Biochemist: The target is a DUF559 domain-containing protein from unclassified Ignavibacteriota: MKFIPYNTELKLRARELRKRLTKAERKIWADFLSSLNIPIKRQKVLDNYIVDFYCSKAKLVIEVDGDSHSTKDGIEYDEHRTAVLESFGLEVIRFTNDEVLFEFNKVQDTIIEKIASKAGIGIEELI

The starting nanobody, numbered sequentially: DVQLQASGGGSVQAGGSLRLSCVASQNIQSFNRLGWYRQVPGSQRERVALIFRSYIYAAGSVEGRFTISRDNAKNSIYLQMNNLKPEDSAVYYCRAARGGEYWGQGTQVTVSS

Predicted complex (target, then binder):
């Protein structure tokens, strides 16, 4: 899938969000995702959603979420959002801020194994 | 800025061993990639061995013969090279990366038959 339709109004908002990444989002990008041997986009607009990180070759969305899953409304929104993204052939994986900040090695291992599997490449090639 | 100083190269007969060292000016625990590369004049640098977090990788041509390791207390990265062959002759460079990358200045390894 080379192109997913997107809401052009969200482009300006996505640019603003890229300037205001949370501490966890900054850490995972600067210390890991930006240095992988595969293109990863930050704050990518897909359809009517802005996703934290997107790897098109692996068809993978990576999200770093806070406590949004603690409410029924937040859970329903995330489930609908995931369903829409999955309709474009994407997989969504999520990590909490605490996982990124305090269990970073595990987060890295999970992401690299997922990308390698989905993109059909060896881990050595990816790192 | 990070500086890497490679050493331990030299001349050795085929079948011999050498241990390369690379000392970093900053804490190497801050890097998610530590590696050794080699280059023969006129060719591109090739990766020889890599530490990536908990993963250790070696090129097929050196697997079983070369071992990469680290000593965090000494801010040092090592390459133990055993059963050396003439085709292992090259300049060896250490590398440390975390978003940007830093390279050592290289150390020459020459293996004679």
């Amino acid at each position: 899938m080379k192109f997913i339709p997107y809401n052009t109004e969200l482009k300006l908002r996505a640019r603003e969000l890229r300037k205001r990444l949370t501490k966890a989002e900054r850490k995972i990008w600067a210390d890991f995702l930006s240095s992988l041997n595969i293109p990863i986009k930050r704050q990518k607009v897909l359809d009517n959603y802005i996703v934290d990180f997107y790897c098109s070759k692996a068809k993978l969305v990576i999200e770093v979420d806070g406590d949004s899953h603690s409410t029924k409304d937040g859970i329903e929104y995330d489930e609908h959002r995931t369903a829409v993204l999955e309709s474009f052939g994407l997989e969504v994986i999520r990590f909490t801020n605490d996982e990124v900040l305090f269990e970073f090695n595990k987060v890295q291992d999970t992401i690299i194994e997922k990308i390698a599997s989905k993109a059909g490449i060896g881990i050595e090639e990816l790192i | 800025d990070v500086q890497l100083q490679a050493s331990g190269g030299g001349s050795v007969q085929a079948g011999g061993s050498l241990r390369l060292s690379c000392v970093a000016s900053q804490n190497i625990q801050s890097f998610n990639r530590l590696g050794w590369y080699r280059q023969v004049p006129g060719s591109q640098r090739e990766r020889v061995a890599l530490i990536f977090r908990s993963y250790i990788y070696a090129a097929g041509s050196v697997e079983g013969r070369f071992t990469i390791s680290r000593d965090n207390a000494k801010n040092s990265i090592y390459l133990q090279m055993n059963n050396l062959k003439p085709e292992d002759s090259a300049v060896y460079y250490c590398r440390a990366a975390r978003g940007g990358e830093y390279w050592g200045q290289g150390t020459q390894v020459t293996v004679s038959s």

Structural biologist: Every structure and binding outcome here is a prediction from a computed interface, not a measurement.

Biochemist: Can I order S54H without worrying about losing binding?

Structural biologist: Yes, predicted binding holds about steady. Neither serine nor histidine at this CDR2 position gives the binder a reliable placement on the target, so there are no contacts to compare. The starting design remains the baseline.

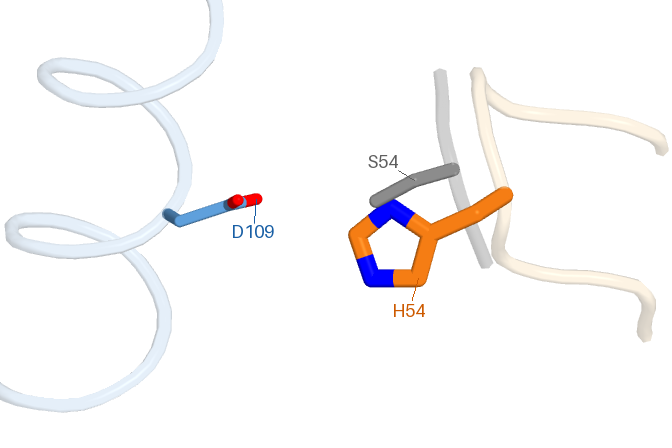
S54H near target Asp109, with the old side chain gray, the new one orange and target residues blue. In every panel, a dashed line is a polar contact in that particular model; a bond that most other predictions lack is treated as absent in the text.

Biochemist: My colleague thinks F52R+A58N+R98N binds more poorly than the baseline. Is that so?

Structural biologist: Yes, the predictions side with your colleague. These CDR2 and CDR3 edits leave the binding geometry unresolved, so contacts cannot explain the drop.

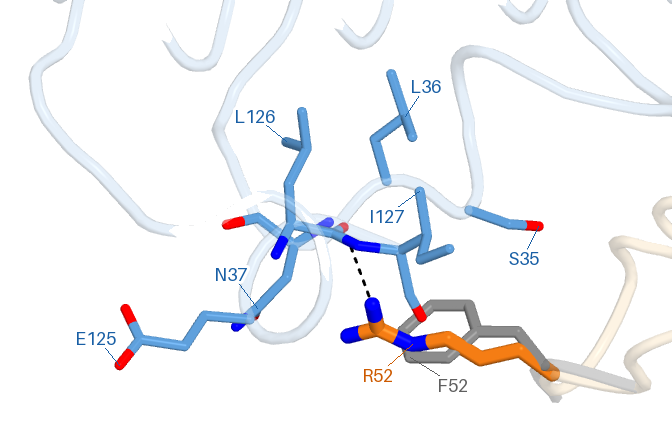
F52R near target Ser35, Leu36 and Ile127, with the old binder overlaid on the new pose.

Biochemist: How is binding affected by R33L+S54N?

Structural biologist: Negatively, in the model. CDR1 loses a positive charge and CDR2 gains an amide, but with the placement still uncertain, I can't say which matters.

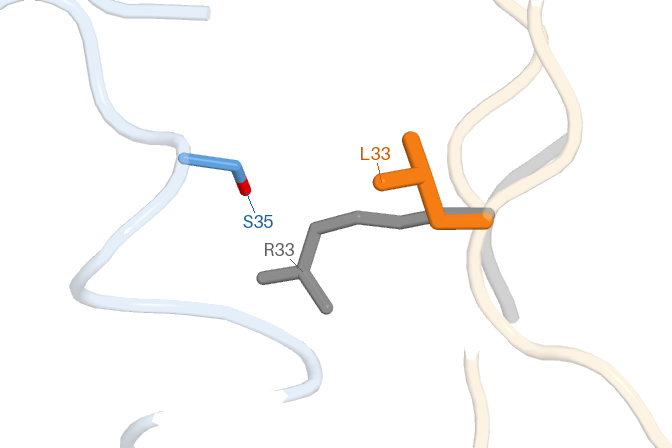
R33L near target Ser35, with the old binder overlaid on the new pose.

Biochemist: With N32P+F52M, would the binder hold on more firmly?

Structural biologist: No, less firmly, by prediction. Proline constrains the CDR1 backbone and methionine replaces a CDR2 ring, but again no dependable complex emerges to interpret. We keep the starting design.

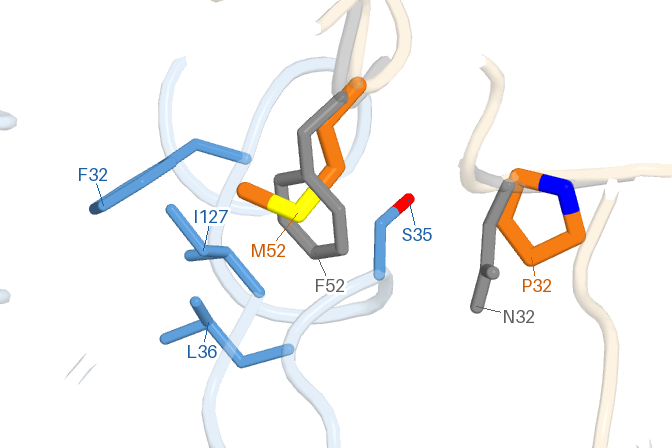
N32P+F52M near target Phe32, Ser35, Leu36 and Ile127, with the old binder overlaid on the new pose.

Biochemist: True or false: R53N makes the binder weaker.

Structural biologist: False, it is predicted to become far stronger. A well-defined complex now appears, with Asn53 in CDR2 resting against target Asn105 and hydrogen-bonding to Gln108 and Asp109. A short amide can both donate and accept hydrogen bonds, and probably fits this polar helix face better than a long arginine. This becomes the baseline.

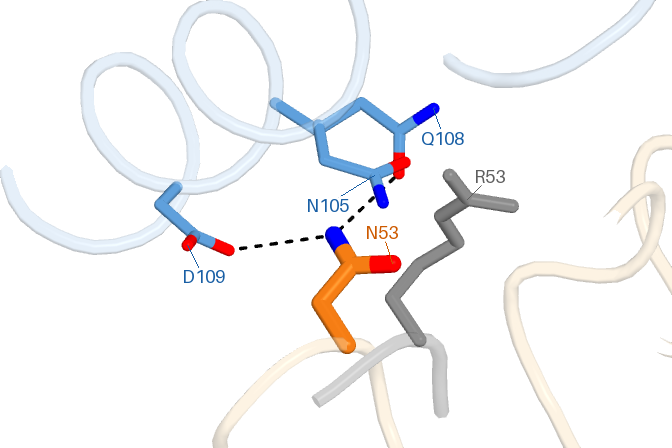
R53N with target Asn105, Gln108 and Asp109.

Biochemist: Can I order Y55D+Y57F without risking binding?

Structural biologist: No, predicted binding drops. In CDR2, Tyr55 hydrogen-bonds to target Glu113 and lies against it and Ile123. Asp55 gives that up and puts a negative charge near the target's Asp109, a plausible cause. Phe57 keeps the tyrosine's contacts with target Ile123 and Glu124 and adds Ile127, while binder Arg33 gains a hydrogen bond to the target's Ser35 backbone, evidently without compensating.

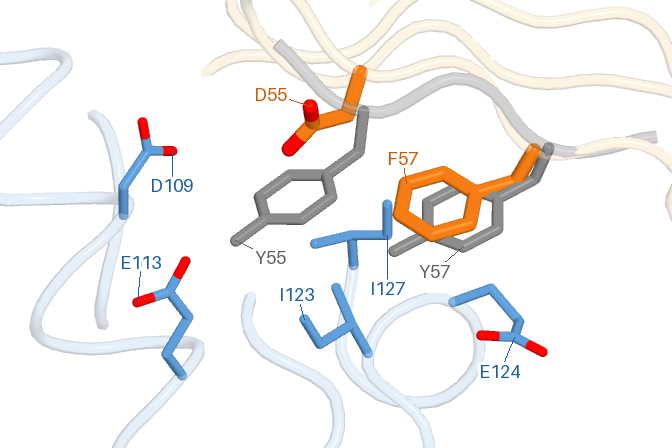
Y55D+Y57F with target Asp109, Glu113, Ile123, Glu124 and Ile127.

Biochemist: Is my colleague right that F52I+N53D+R98K binds more poorly than the baseline?

Structural biologist: Yes, far more poorly in the prediction, and the defined pose disappears. The baseline's Phe52 nestles among target Phe32, Ile112 and Ile127, and its Arg98 leans on target Asp31. Isoleucine may fill that hydrophobic patch less well, and Asp53 would bring an acid toward the target's Asp109, but the edits aren't separated.

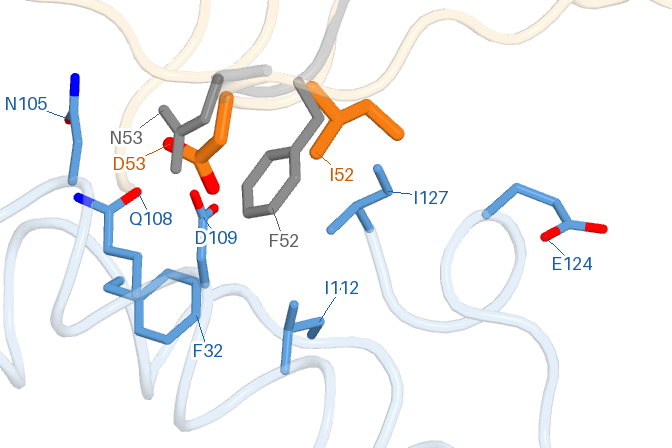
F52I+N53D laid onto the earlier pose, near target Phe32, Asn105, Gln108, Asp109, Ile112 and Ile127.

Biochemist: What does R33K+E101A do to binding?

Structural biologist: It lowers it, according to the model. Lys33 keeps the arginine's contact with target Ile127 but loses its hydrogen bond to Ser35. Binder position 101, in CDR3, makes no consistent contact either way. The lost bond may matter, though an indirect effect of Ala101 is also possible.

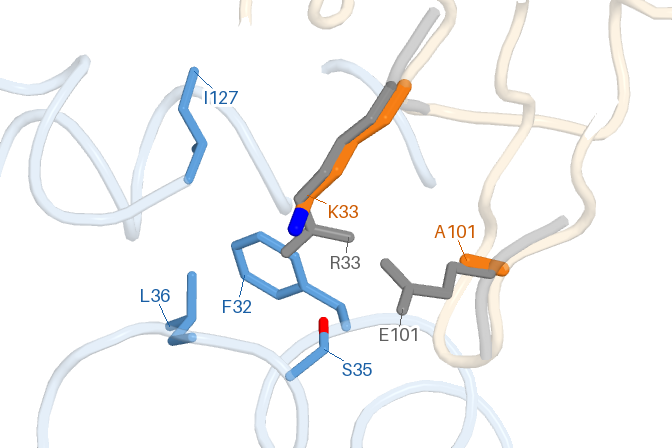
R33K+E101A with target Phe32, Ser35, Leu36 and Ile127.

Biochemist: Would N32R+S54K give a firmer hold?

Structural biologist: No, a much looser one is expected, with no trustworthy placement. The baseline's Asn32 hydrogen-bonds to the target's Asp31 backbone and Gln108, while its Ser54 only grazes target Asp109. Positive charges might seem suited to those acids, but two long side chains may crowd the site.

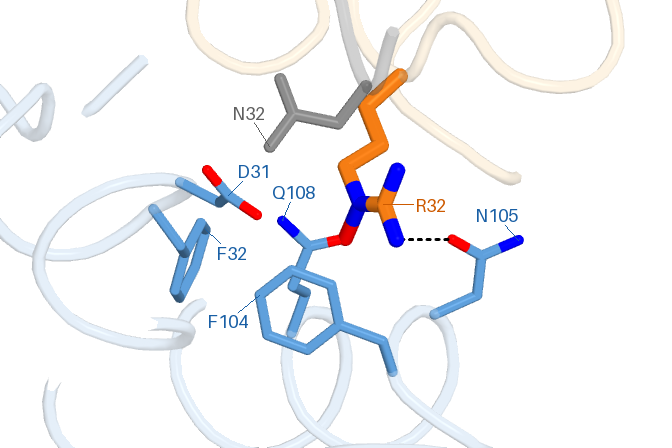
N32R near target Asp31, Phe32, Asn105 and Gln108.

Biochemist: True or false: R33K+Y57R weakens binding.

Structural biologist: True, predicted binding becomes far weaker, and the binder docks differently. Arg57 trades the tyrosine's packing on target Ile123 and Glu124 for a salt bridge with Asp109. Lys33 stays against target Ile127 and hydrogen-bonds to its backbone instead of to Ser35. The new charge pair apparently cannot make up for the original arrangement.

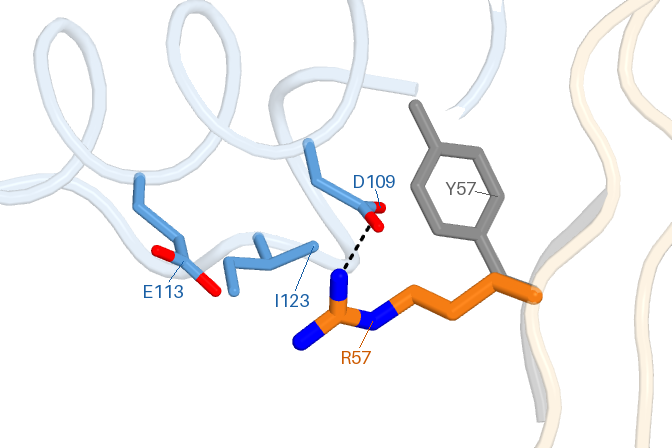
Y57R near target Asp109, Glu113 and Ile123, with the old binder overlaid on the new pose.

Biochemist: Can I order Y55F+Y57V+R98K without fear of losing binding?

Structural biologist: Yes, predicted binding improves. Phe55 gives up the hydrogen bond to target Glu113 but still touches it and Ile123, and now reaches Asp109 and Ile112. Val57 keeps target Glu124 and exchanges Ile123 for Ile127. Lys98 merely brushes target Ala30 and Asp31, where arginine rested on Asp31. Better hydrophobic packing is my guess, though no edit is isolated. All three enter the baseline.

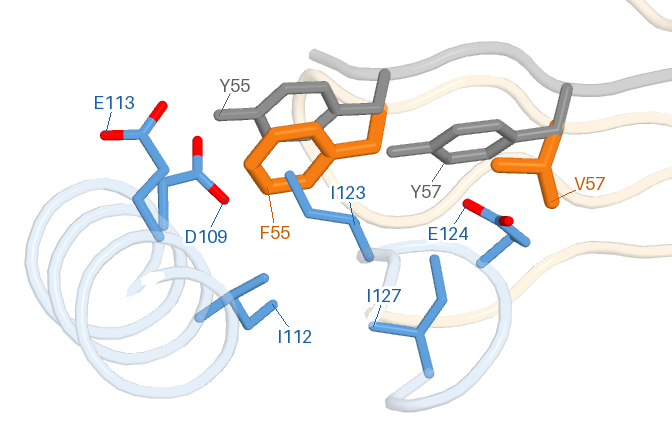
Y55F+Y57V with target Asp109, Ile112, Glu113, Ile123, Glu124 and Ile127.

Biochemist: My colleague expects R33K+S54H to bind more poorly than the baseline. Do you agree?

Structural biologist: No, it is predicted to bind more strongly. Arg33 hydrogen-bonds to target Ser35; Lys33 bonds to that residue's backbone and lies against it. His54 retains the serine's bond to target Asp109, adds one to Asn105, and rests on Asn105 and Gln108. The pose shifts: binder Asn32 moves from target Gln108 to Ser35, and binder Phe52 from target Ile112 to Ser35 and Leu36. Both edits appeared earlier without a gain, so context seems to matter. This is the new baseline.

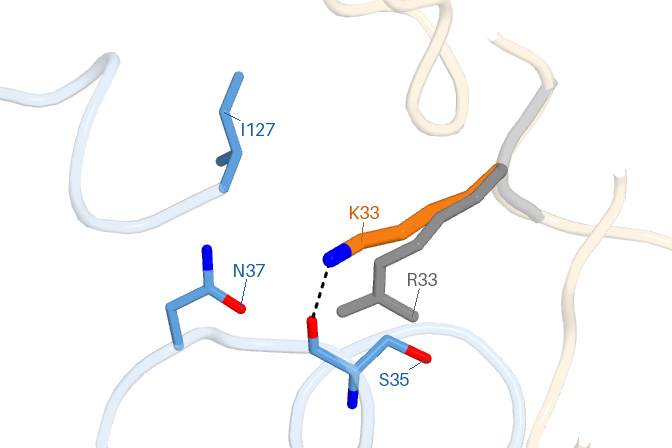
R33K near target Ser35, Asn37 and Ile127, with the old binder overlaid on the new pose.

Biochemist: How does binding respond to L50F+K98R?

Structural biologist: Negatively, by prediction. Arg98 keeps the lysine's salt bridge with target Asp31 and adds a hydrogen bond to the Ala30 backbone. Phe50 in CDR2 touches target Ile127, as leucine does, but binder Val57 loses its contact there. The larger ring may crowd that spot, though the contacts don't settle it.

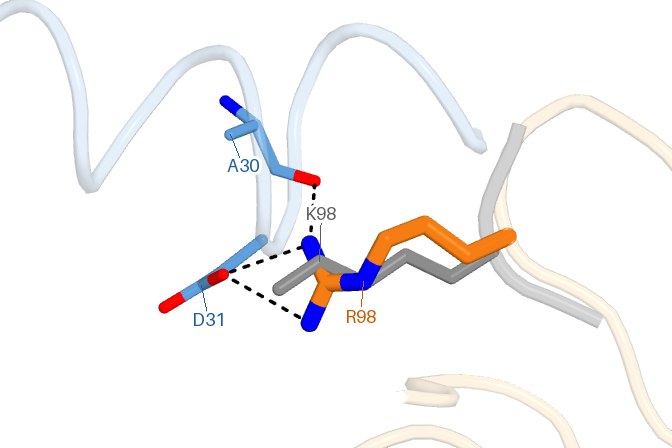
K98R with target Ala30 and Asp31.

Biochemist: With K33N+F52T+N53V, would the binder grip more firmly?

Structural biologist: No, far less firmly in the model, which no longer places it reliably. The baseline's Lys33 holds target Ser35, its Phe52 covers target Phe32, Ser35, Leu36 and Ile127, and its Asn53 bonds to target Gln108 and the Asp31 backbone. Threonine is much smaller than the ring, and valine's side chain cannot hydrogen-bond, so several anchors probably go together.

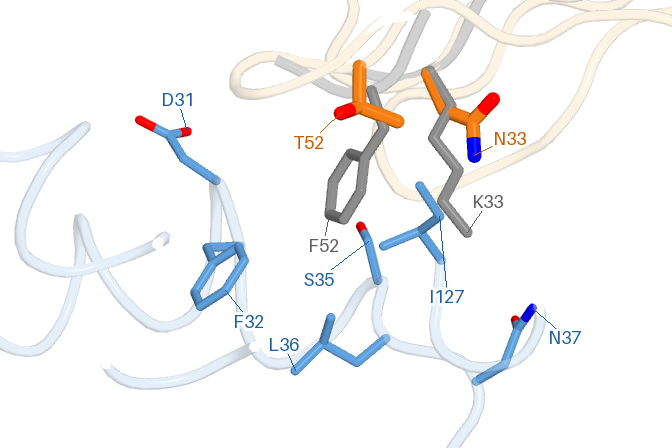
K33N+F52T laid onto the earlier pose, near target Asp31, Phe32, Ser35, Leu36 and Ile127.

Biochemist: True or false: K33L+N53A makes a weaker binder.

Structural biologist: True, predicted binding falls sharply and the pose becomes uncertain. Neither new side chain can form hydrogen bonds like those to target Ser35, Asp31 and Gln108. Binder Phe52 is intact, which suggests that its packing needs polar support.

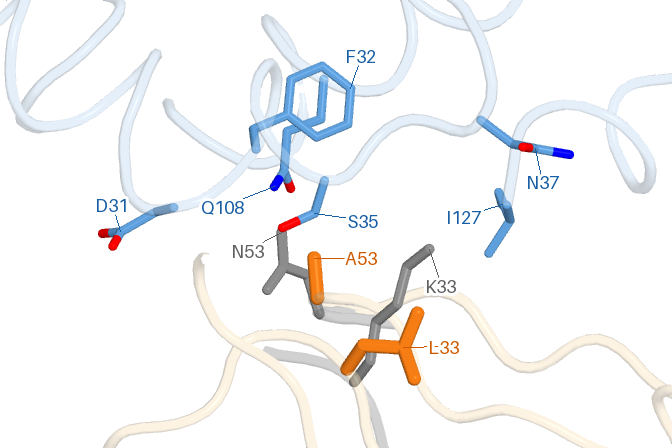
K33L+N53A near target Asp31, Phe32, Ser35, Gln108 and Ile127.

Biochemist: Can I order N32L+F52Y and expect binding to survive?

Structural biologist: No, a large drop is predicted. Leu32 forfeits the asparagine's hydrogen bonds to target Asp31 and Ser35, only skimming Asp31 and Gln108. Tyr52 keeps target Phe32 and Ile127 but exchanges Ser35 and Leu36 for Ile112. As the pose shifts, binder Asn53 leaves the target's Asp31 backbone for Asn105 and Asp109, while binder Lys33 loses its packing on target Ser35 and binder His54 its bond to target Asn105. Either edit could be unsettling this network.

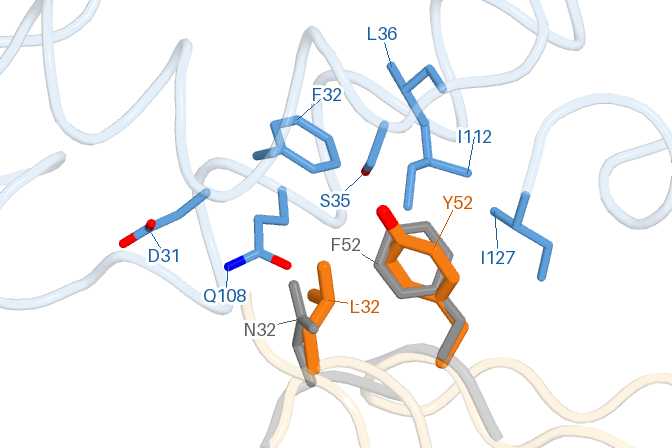
N32L+F52Y near target Asp31, Phe32, Ser35, Gln108 and Ile127, with the old binder overlaid on the new pose.

Biochemist: Which design comes out best?

Structural biologist: The one carrying R33K+R53N+S54H+Y55F+Y57V+R98K, with a confidently modelled interface and far better predicted binding than the start: DVQLQASGGGSVQAGGSLRLSCVASQNIQSFNKLGWYRQVPGSQRERVALIFNHFIVAAGSVEGRFTISRDNAKNSIYLQMNNLKPEDSAVYYCRAAKGGEYWGQGTQVTVSS

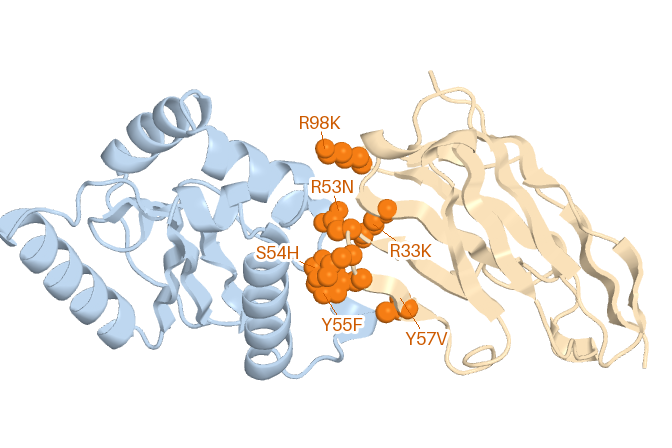
The final complex, target pale blue and binder pale orange, with side chains changed from the start as orange spheres.

Biochemist: What does this target want from a binder?

Structural biologist: The predictions favor hydrophobic packing supported by hydrogen bonds, mostly from CDR2. Binder Phe52 covers target Phe32, Leu36 and Ile127, binder Leu50 and Val57 join it on Ile127, and binder Phe55 lies on target Gln108, Asp109 and Ile112.

Asparagine at binder position 53 has the clearest support, as the only edit to help on its own. It works with binder Asn32, Lys33 and His54 to hydrogen-bond to target Asp31, Ser35, Asn105, Gln108 and Asp109. Binder Lys98 pairs with target Asp31, and framework Arg47 bonds to the target backbone at Glu124 and Ile127.

The predictions disfavor acids near target Asp109, nonpolar side chains at binder positions 32, 33 and 53, replacing binder Phe52, and adding long positive side chains at 32, 54 or 57. Those warnings all come from combined edits, so each is tentative.